The target is a toxin from Zetaproteobacteria, and the chain modelled here may be only one domain of it. Both the structures and the outcomes in these notes come from computation; nothing has been measured at the bench. The binder is an antibody Fv, a heavy-chain variable domain paired with a light-chain one, and residues are numbered sequentially along each chain.

Target sequence: MNSFKLTAEAKTSLTNIARYTEQTWGKKQRNAYLKQLDDCFHLLGKHPTQGKERPEINPSLRSFAVGKHVVFYSEKPNMVIIVNILHQRMDFETKLSIIK

Starting design, heavy chain then light chain: VH: QVQLQQSGPGLVKPSQTLSLTCGISGDSIGSTYAIWNWLRQSPSRGLEWLGRTFTGPVPFNDYAVSMKSRITINPDTSRNQFSLQLNSVTPEDTAVYYCARETYDEDEDALNDMDVWGRGTLVTVSS VL: QSVLTQPPSASGTPGQRVTISCSGSSSNIGGFYVNWYQQVPGKPPKLLIYYNNKRPSGVSDRFSGSKSGTSASLAISGLQSEDEADYYCEAGLGGPEELVFGGGTKLTVL

Predicted complex (target, then binder):
Amino acid sequence: MNSFKLTAEAKTSLTNIARYTEQTWGKKQRNAYLKQLDDCFHLLGKHPTQGKERPEINPSLRSFAVGKHVVFYSEKPNMVIIVNILHQRMDFETKLSIIK
Amino acid sequence: QVQLQQSGPGLVKPSQTLSLTCGISGDSIGSTYAIWNWLRQSPSRGLEWLGRTFTGPVPFNDYAVSMKSRITINPDTSRNQFSLQLNSVTPEDTAVYYCARETYDEDEDALNDMDVWGRGTLVTVSS
Amino acid sequence: QSVLTQPPSASGTPGQRVTISCSGSSSNIGGFYVNWYQQVPGKPPKLLIYYNNKRPSGVSDRFSGSKSGTSASLAISGLQSEDEADYYCEAGLGGPEELVFGGGTKLTVL
């Protein structure tokens, strides 16, 4: 049973990542990279404490780095919420400042 | 202590290929926390990022859009170095070229930008 | 013309506080963290500020950075003659694989 869900913003980010990686490296590499991200979501669903706490952004927020991106998520009783997937150069506090 | 040693010719004729090498000491090109960059600096265009290479578990190369058609960055894990090739050069490619290490901060899960730089190599493109 | 706009020059007297601005857009500074580099003539750039406002080990606390909206600022307090250098801001650009630099600001210490 998959114990994660993506927010609307995370789904948009994932779509943009897929588009960019296909345009830059082609469909095969895009699929491999998306698989890597999906494996990460499943890992976090099974082991929600794997990521680093990010209290400077939000008390309930954790992060986990994958490839060029950082997956931000929060823990719920029987699942994790993938809050967003941000490129490692993005300003995380600005992108995530409205989360409560 | 990490150091970057640049080498390569300082004079290149128009239409030829500019080739530079950056040797790494005190770190490994295969590091999972480092990404290896090339940049250049000229009076007319200032500092320009050219591209980067990562040789970790899921390797990648990224290039500036303006350079994609002419640039190649090649890691060499056996020699702990990485190279820059820029094809079809013109006098506008005259610049000081730098290699630099971009590091990942495990505590912040983010990149610190270029924290270690080579000394620079002036490459003049002239007949 | 640089995508990130800095004043071409700035000046101050020893002991003063000087600020150097860096103006961008929502496609760069607005969405990406800002770094600052100091460059003494004849040497490579040196990372001065990263992540908008953090200092690497060995950088004096006289240097501070800030970011608001699509603009960033470097402040130098207690100005000293060795602060005379070029200063560059830098950020990511729209597509996340690119970096852009400001045109640089030449700081003169009078």

In the starting model, the antibody sits over a patch of the toxin rich in positive charge, centred on Lys68 and Arg89. Heavy-chain Glu102 forms a salt bridge with the toxin's Arg89, while heavy-chain Asp62 and light-chain Glu97 do the same with Lys68. Nonpolar side chains fill in around them: heavy-chain Leu111 lies against Gln88 and Arg89, light-chain Leu99 against Arg89, and light-chain Phe32 against Arg89 and Met90. At the edge, light-chain Gly31 and Tyr33 make backbone-to-backbone hydrogen bonds with Asp91 and Arg89, and light-chain Asn52 and Lys67 reach Asp91. This design is the first template.

The first candidate carries heavy-chain p.Asn37Arg + light-chain p.Leu99Asp. It underperforms the template in silico, so neither mutation is kept. Asn37, in CDR-H1, has no lasting contact with the toxin, whereas Leu99, in CDR-L3, rests on Arg89. The model does not place the new complex reliably, so its contacts cannot be read and the cause of the loss stays open.

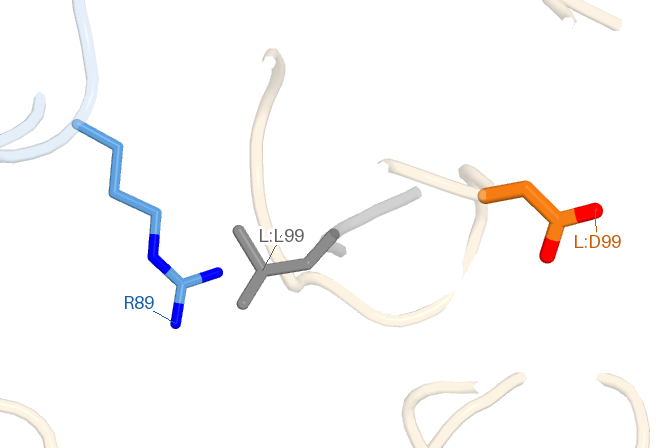
Light-chain p.Leu99Asp, with the variant laid onto the earlier design's pose: old side chain gray, new one orange, and the toxin's Arg89 blue. Here and below, any dashes link polar atoms that lie close in one sampled model; only those that persist from model to model count as bonds in the text.

The next candidate pairs light-chain p.Tyr33His + p.Tyr51Lys. The calculation sees no clear change, and the template stays. Tyr33, in CDR-L1, holds Arg89 through its backbone and its ring; His33 gives up both and lies against Asp91 instead. Tyr51, in CDR-L2, only grazes Arg54 and Phe92, and Lys51 finds no stable partner. A new backbone hydrogen bond between heavy-chain Leu111 and Gln88 may offset part of what is lost.

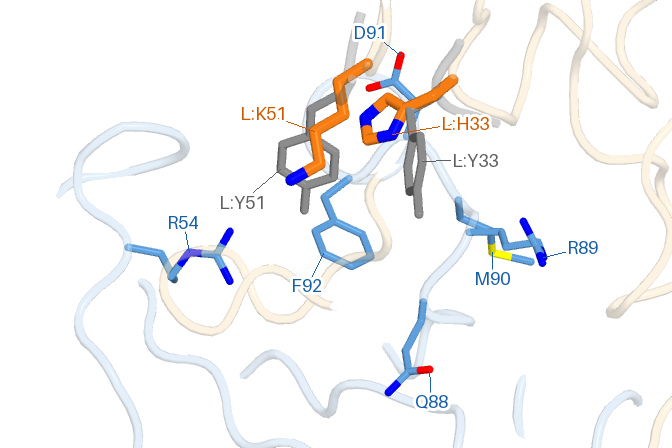
Light-chain p.Tyr33His and p.Tyr51Lys, with the toxin's Arg54, Gln88, Arg89, Met90, Asp91 and Phe92.

Heavy-chain p.Ile35Met + light-chain p.Phe32Ile come next. The pair is favored by the calculation, a plain predicted gain, and both mutations enter the template. Position 35, in CDR-H1, touches Gln88 only lightly before and after. In CDR-L1, Ile32 still covers Arg89 but no longer Met90. Elsewhere, heavy-chain Phe60 and Asp62 pick up Trp25, and the backbone of light-chain Pro96 bonds to Arg89. The smaller side chain at 32 perhaps lets the antibody settle differently, but the two mutations are not separated.

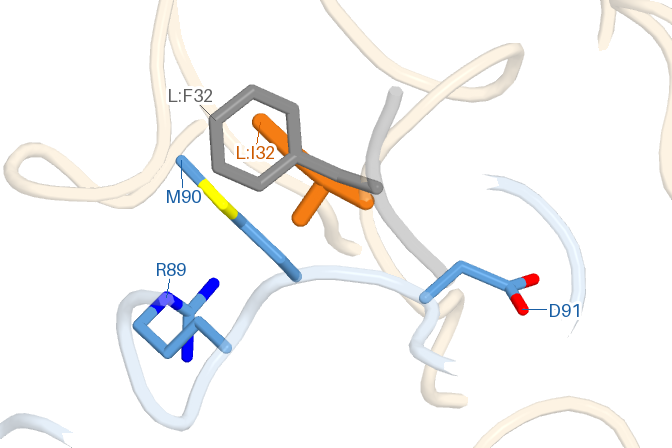
Light-chain p.Phe32Ile, with the toxin's Arg89, Met90 and Asp91.

Four light-chain mutations follow together: p.Gly31Ser + p.Tyr33Gln + p.Tyr51Asn + p.Pro96Arg. In silico the result is level with the template, which is retained. Ser31 keeps the backbone hydrogen bond to Asp91. Gln33 keeps the one to Arg89, and its side chain adds hydrogen bonds to the backbone of Gln88 and Met90. Against that, Asn51 makes no lasting contact, and Arg96, in CDR-L3, loses Pro96's packing on His87 and Met90. Gains and losses plausibly cancel, since an arginine has little to attract it beside Lys68 and Arg89.

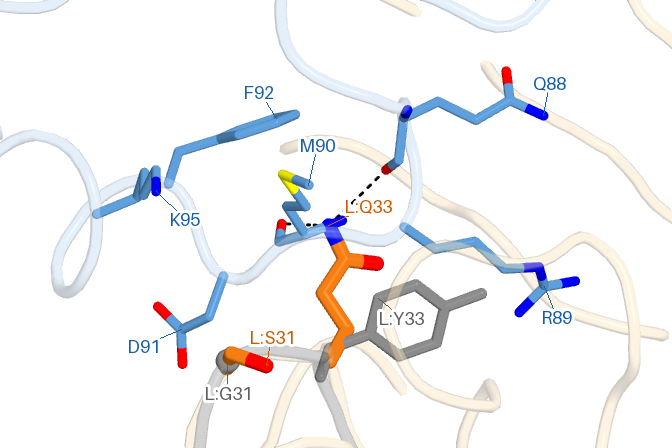
Light-chain p.Tyr33Gln and p.Gly31Ser, with the toxin's Gln88, Arg89, Met90, Asp91, Phe92 and Lys95.

Another group of four is heavy-chain p.Tyr104Asp + p.Asp109Asn and light-chain p.Tyr51Arg + p.Pro96Gly. This candidate outperforms the template in silico by a plain margin, and all four mutations carry forward. The local contacts do not explain it. In CDR-H3, Tyr104 gives up its packing on Ala65 and Gln88, and Asp109 its salt bridges to Lys52 and Arg54. Arg51 now sits near the like-charged Arg54, and Gly96 touches the toxin only lightly. What appears instead is packing by heavy-chain Met35 on Lys68 and by light-chain Ile32 and Tyr33 on Met90. No single mutation can be credited.

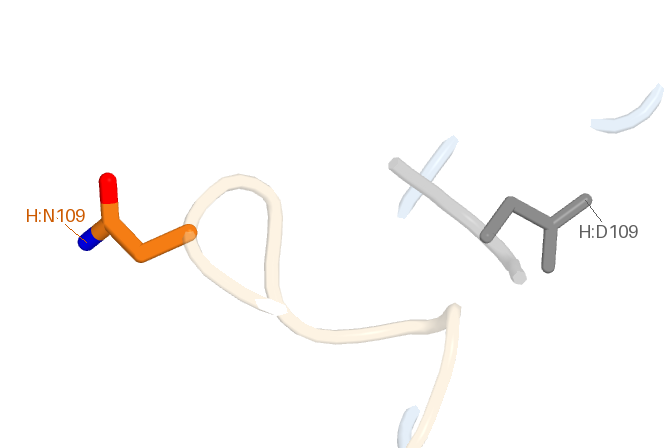
Heavy-chain p.Asp109Asn, with the old binder laid onto the new pose; no toxin residue lies close enough to be drawn.

Light-chain p.Leu99Glu is tested alone. It is disfavored by the calculation, and Leu99 stays in the template. The leucine packs on Arg89; the glutamate forms a salt bridge with that same residue, an exchange that looks attractive on paper. The likely reason for the predicted loss is that this spot rewards nonpolar cover more than another negative charge, as Arg89 already has acidic partners. Heavy-chain Met35 also loses its packing on Lys68.

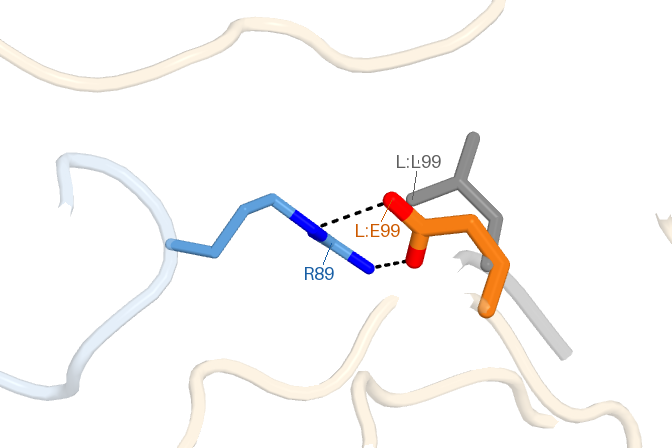
Light-chain p.Leu99Glu, with the toxin's Arg89.

The following candidate combines heavy-chain p.Glu102Asp + p.Glu106Asp + p.Asp113Gly with light-chain p.Glu97Asp. A predicted loss results, and the template is unchanged. In CDR-H3, Asp102 preserves the salt bridge to Arg89, and position 106 has no stable contact either way. Gly113, however, has no side chain to replace Asp113's salt bridge with Arg89. In CDR-L3, Asp97 gains a salt bridge to Lys68 and a hydrogen bond to His87, yet loses its packing on His87. The missing charge at 113 may contribute, though the group does not isolate it.

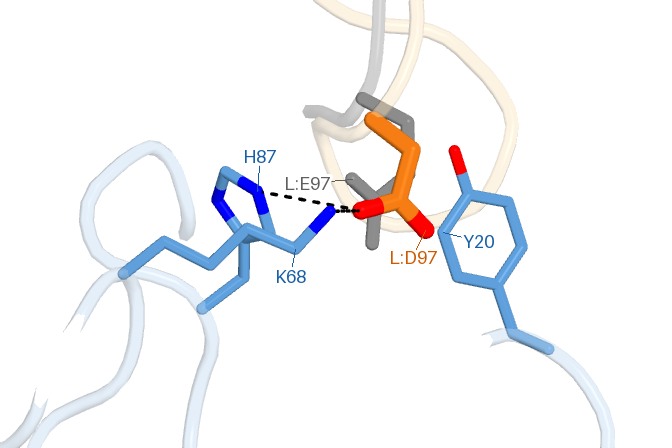
Light-chain p.Glu97Asp, with the toxin's Tyr20, Lys68 and His87.

Two neighbours in CDR-L3 change next: light-chain p.Gly95Asn + p.Gly96Glu. The pair is expected to hurt, and both glycines remain. They brush His87, with Met90 beside Gly95 and Arg89 beside Gly96; the larger polar replacements find no steady partner on the toxin. Light-chain Glu97 gains packing on Lys68 while heavy-chain Met35 loses it. Bulk in this tight stretch may disturb the loop, but the contacts alone do not settle the matter.

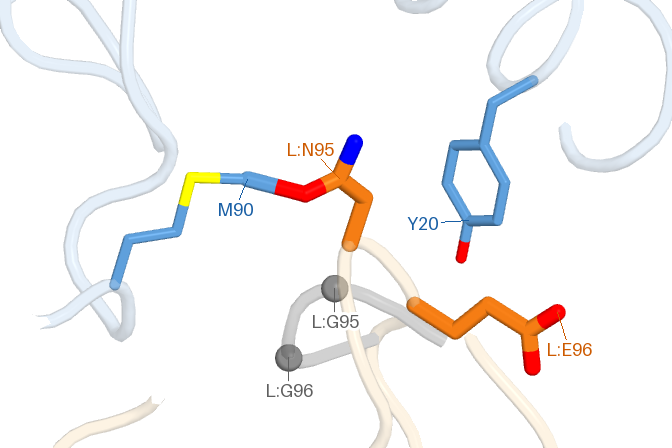
Light-chain p.Gly96Glu and p.Gly95Asn, with the old binder laid onto the new pose and the toxin's Tyr20 and Met90 drawn.

Now come heavy-chain p.Phe60His + p.Asp113Ser and light-chain p.Asn52Leu + p.Gly96Gln. Predicted performance barely moves, and the template holds. His60, in CDR-H2, still packs on Trp25 and Lys68 and adds a hydrogen bond to Lys68. Ser113 loses the salt bridge to Arg89, and Leu52 loses the hydrogen bond to Asp91, as a nonpolar side chain must. Gln96 packs on Tyr20, and heavy-chain Asn112 gains contact with Gln88. The new contacts may compensate for the lost polar ones.

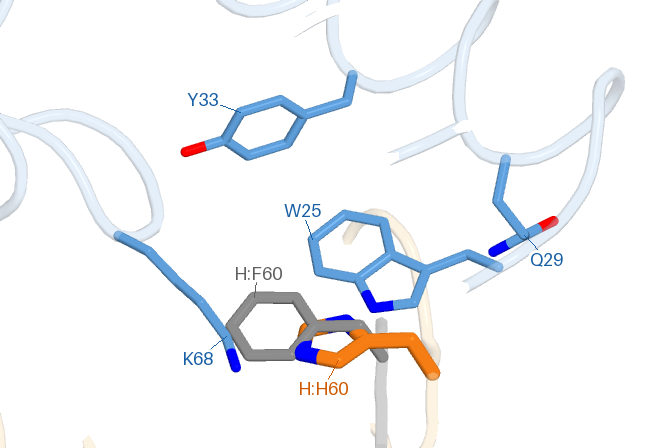
Heavy-chain p.Phe60His, with the toxin's Trp25, Gln29, Tyr33 and Lys68.

Light-chain p.Glu97Met stands alone. It is favored by the calculation, a plain predicted gain, and Met97 joins the template. Glu97 packs on Tyr20 and His87; Met97 keeps His87, leaves Tyr20, and spreads over Arg89 and Met90. A long, flexible, nonpolar side chain probably suits this surface better than a charged one. The backbone of heavy-chain Thr32 also gains a hydrogen bond to Lys68.

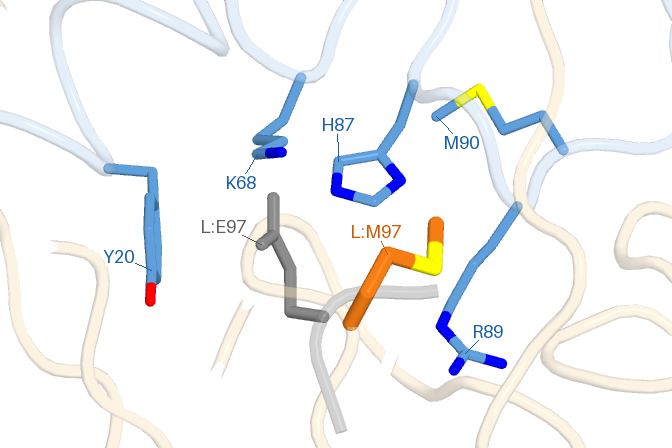
Light-chain p.Glu97Met, with the toxin's Tyr20, Lys68, His87, Arg89 and Met90.

The same loop is altered again with light-chain p.Glu90Trp + p.Met97Ser. A large predicted loss follows, and neither mutation is kept. Glu90 holds Arg89 by a salt bridge, which Trp90 replaces with packing. Ser97 is too short to cover His87, Arg89 and Met90 as Met97 does, and rests on Tyr20 instead. Losing the charge pair and the nonpolar cover together plausibly explains the drop, in unknown proportions.

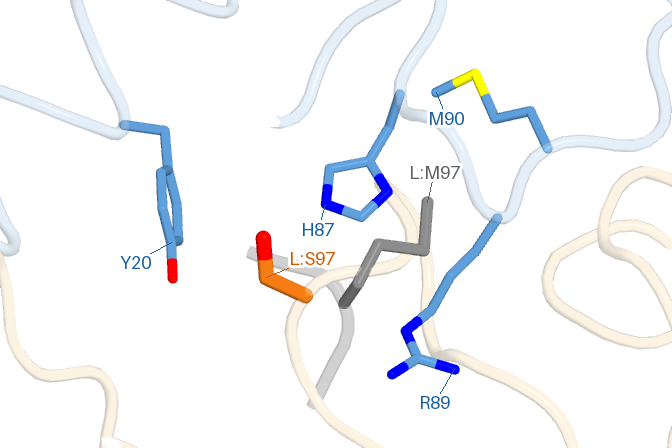
Light-chain p.Met97Ser, with the toxin's Tyr20, His87, Arg89 and Met90.

Heavy-chain p.Pro57Val + p.Asp104Tyr are joined with light-chain p.Gly30His + p.Gly95Ser. The candidate falls far behind the template in silico, which therefore stands. In the current model Asp104 forms a salt bridge with Lys68 and a hydrogen bond with Gln88; Tyr104 returns to packing on Ala65 and Gln88. His30 gains packing on Thr94, while Val57 and Ser95 add nothing. Heavy-chain Thr32, Met35 and Phe54 all lose their hold on Lys68. Removing the negative charge at 104 may matter, but three other mutations accompany it.

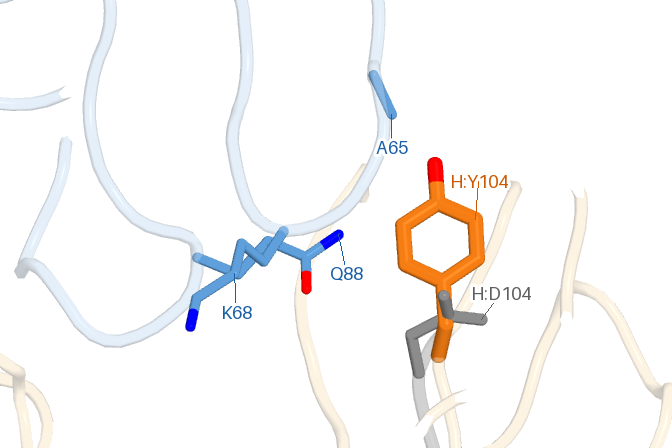
Heavy-chain p.Asp104Tyr, with the toxin's Ala65, Lys68 and Gln88.

Heavy-chain p.Leu111Gln is combined with light-chain p.Gly31Lys + p.Gly96Thr + p.Leu99Tyr. The calculation strongly disfavors the set, and the template is kept. Leu111 and Leu99 both pack on Arg89 in the template, with Leu111 also covering Gln88, and Gly31 supplies its backbone hydrogen bond to Asp91. The new complex has no dependable predicted placement, so the loss cannot be traced to any one contact.

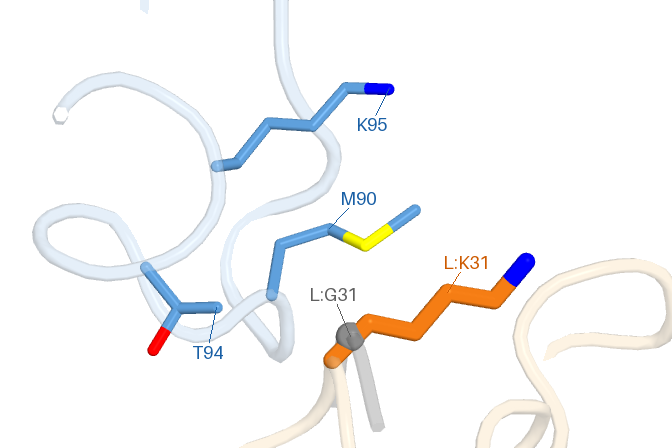
Light-chain p.Gly31Lys, with the toxin's Met90, Thr94 and Lys95.

Heavy-chain p.Leu111Phe + light-chain p.Leu99Gln touch the same two leucines. Again the predicted loss is large, and both leucines remain. Phe111 has no stable contact where Leu111 covers Gln88 and Arg89. Gln99 still packs on Arg89 and adds a hydrogen bond. Heavy-chain Asp62 and Glu108 gain salt bridges to Lys68 and Arg54, but Thr32, Met35 and Phe54 release Lys68. The larger ring at 111 may not fit the space a leucine fills.

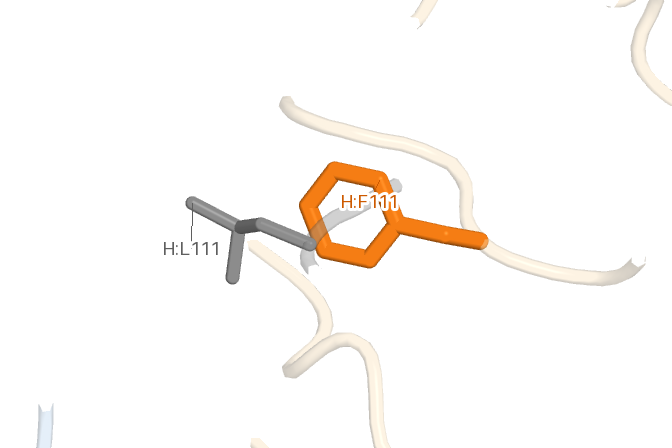
Heavy-chain p.Leu111Phe, with the old binder laid onto the new pose; no toxin residue lies close enough to be drawn.

A related pair is heavy-chain p.Leu111Trp + light-chain p.Leu99Asp. It underperforms by a wide margin in silico and is set aside. Trp111 does make contact, packing on Lys68 and Gln88 with a hydrogen bond to Gln88, and Asp99 forms a salt bridge with Arg89. Yet light-chain Met97 shifts from Arg89 and Met90 toward Tyr20. New polar contacts seem not to repay the nonpolar cover lost around Arg89.

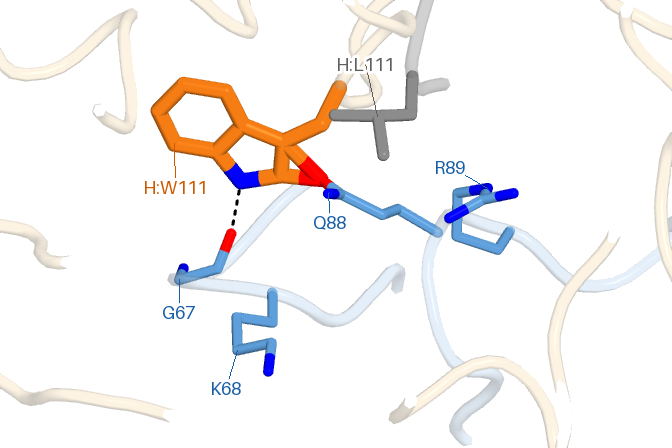
Heavy-chain p.Leu111Trp, with the toxin's Gly67, Lys68, Gln88 and Arg89.

Light-chain p.Met97Asn is tried by itself. A plain predicted loss returns Met97 to its place. Asn97 packs on Tyr20 and makes a hydrogen bond to Lys68, but abandons His87, Arg89 and Met90. Being shorter and polar, it probably cannot supply the same cover. Heavy-chain Asp62 gains a salt bridge to Lys68, while Thr32, Met35 and Phe54 lose their contacts there.

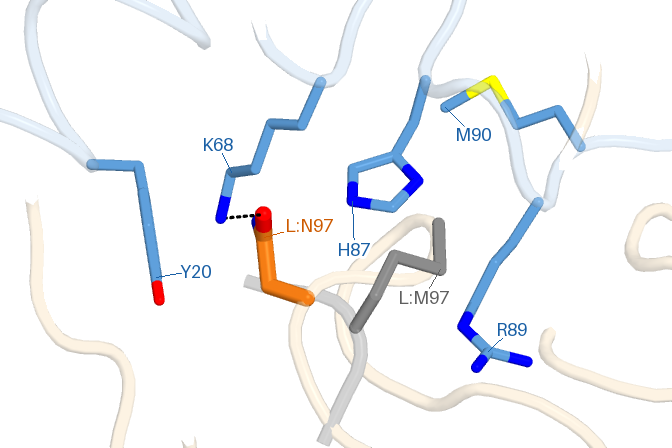
Light-chain p.Met97Asn, with the toxin's Tyr20, Lys68, His87, Arg89 and Met90.

Heavy-chain p.Tyr33Trp + light-chain p.Leu99Pro make up another candidate. The pair is expected to hurt, and the template is retained. Trp33, in CDR-H1, grazes Lys68 just as Tyr33 does, and Pro99 still packs on Arg89. The one listed loss is the hydrogen bond from the backbone of heavy-chain Thr32 to Lys68, which is thin evidence for the whole effect.

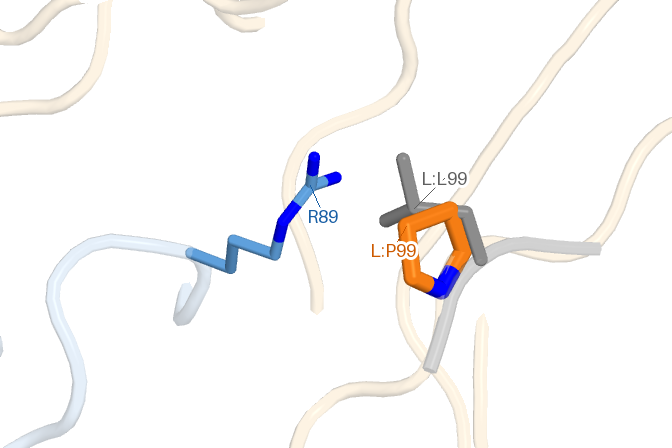
Light-chain p.Leu99Pro, with the toxin's Arg89.

The best design overall is therefore the template that gained light-chain Met97. Relative to the start it carries heavy-chain p.Ile35Met + p.Tyr104Asp + p.Asp109Asn and light-chain p.Phe32Ile + p.Tyr51Arg + p.Pro96Gly + p.Glu97Met, and its predicted gain over the start is large.

Final design, heavy chain then light chain: VH: QVQLQQSGPGLVKPSQTLSLTCGISGDSIGSTYAMWNWLRQSPSRGLEWLGRTFTGPVPFNDYAVSMKSRITINPDTSRNQFSLQLNSVTPEDTAVYYCARETDDEDENALNDMDVWGRGTLVTVSS VL: QSVLTQPPSASGTPGQRVTISCSGSSSNIGGIYVNWYQQVPGKPPKLLIYRNNKRPSGVSDRFSGSKSGTSASLAISGLQSEDEADYYCEAGLGGGMELVFGGGTKLTVL

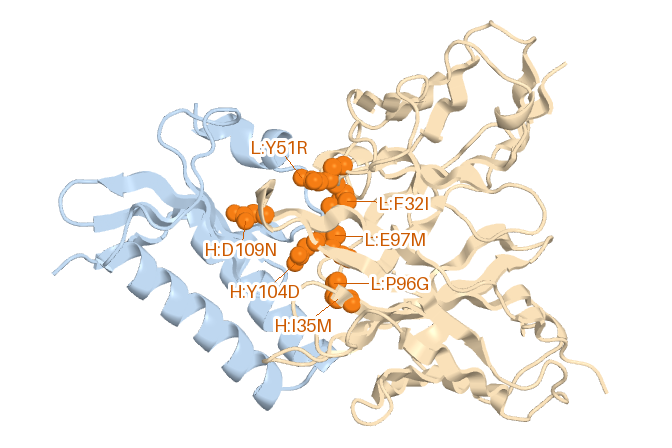
The whole final complex, with the toxin pale blue, the antibody pale orange, and the side chains that differ from the start as orange spheres.

The predictions favor a binder that combines negative charge with nonpolar cover around the toxin's Lys68 and Arg89. In the final model, heavy-chain Glu102 and Asp113 and light-chain Glu90 pair with Arg89, while heavy-chain Asp104 pairs with Lys68. Acidic side chains suit these places, although Asp113 is replaced by serine in one level-scoring group, so it may be dispensable when other contacts compensate.

The clearest lesson is at light-chain position 97, where methionine beats glutamate and asparagine in single-mutation comparisons; a long nonpolar side chain is favored over His87, Arg89 and Met90. At light-chain 99, leucine is best kept: glutamate alone is predicted to hurt despite its salt bridge, and aspartate, glutamine, tyrosine and proline all appear in losing combinations. Heavy-chain Leu111 also looks valuable, but its glutamine, phenylalanine and tryptophan replacements always come with a change at 99, so its own share is unknown.

Light-chain Tyr33 tolerates histidine or glutamine without clear predicted harm. Gly31 offers a backbone hydrogen bond to Asp91 that serine preserves. Small residues at light-chain 95 and 96 are a cautious choice, though glutamine at 96 is tolerated in one group. Above all, the predictions advise against trading nonpolar cover on Arg89 for one more polar contact.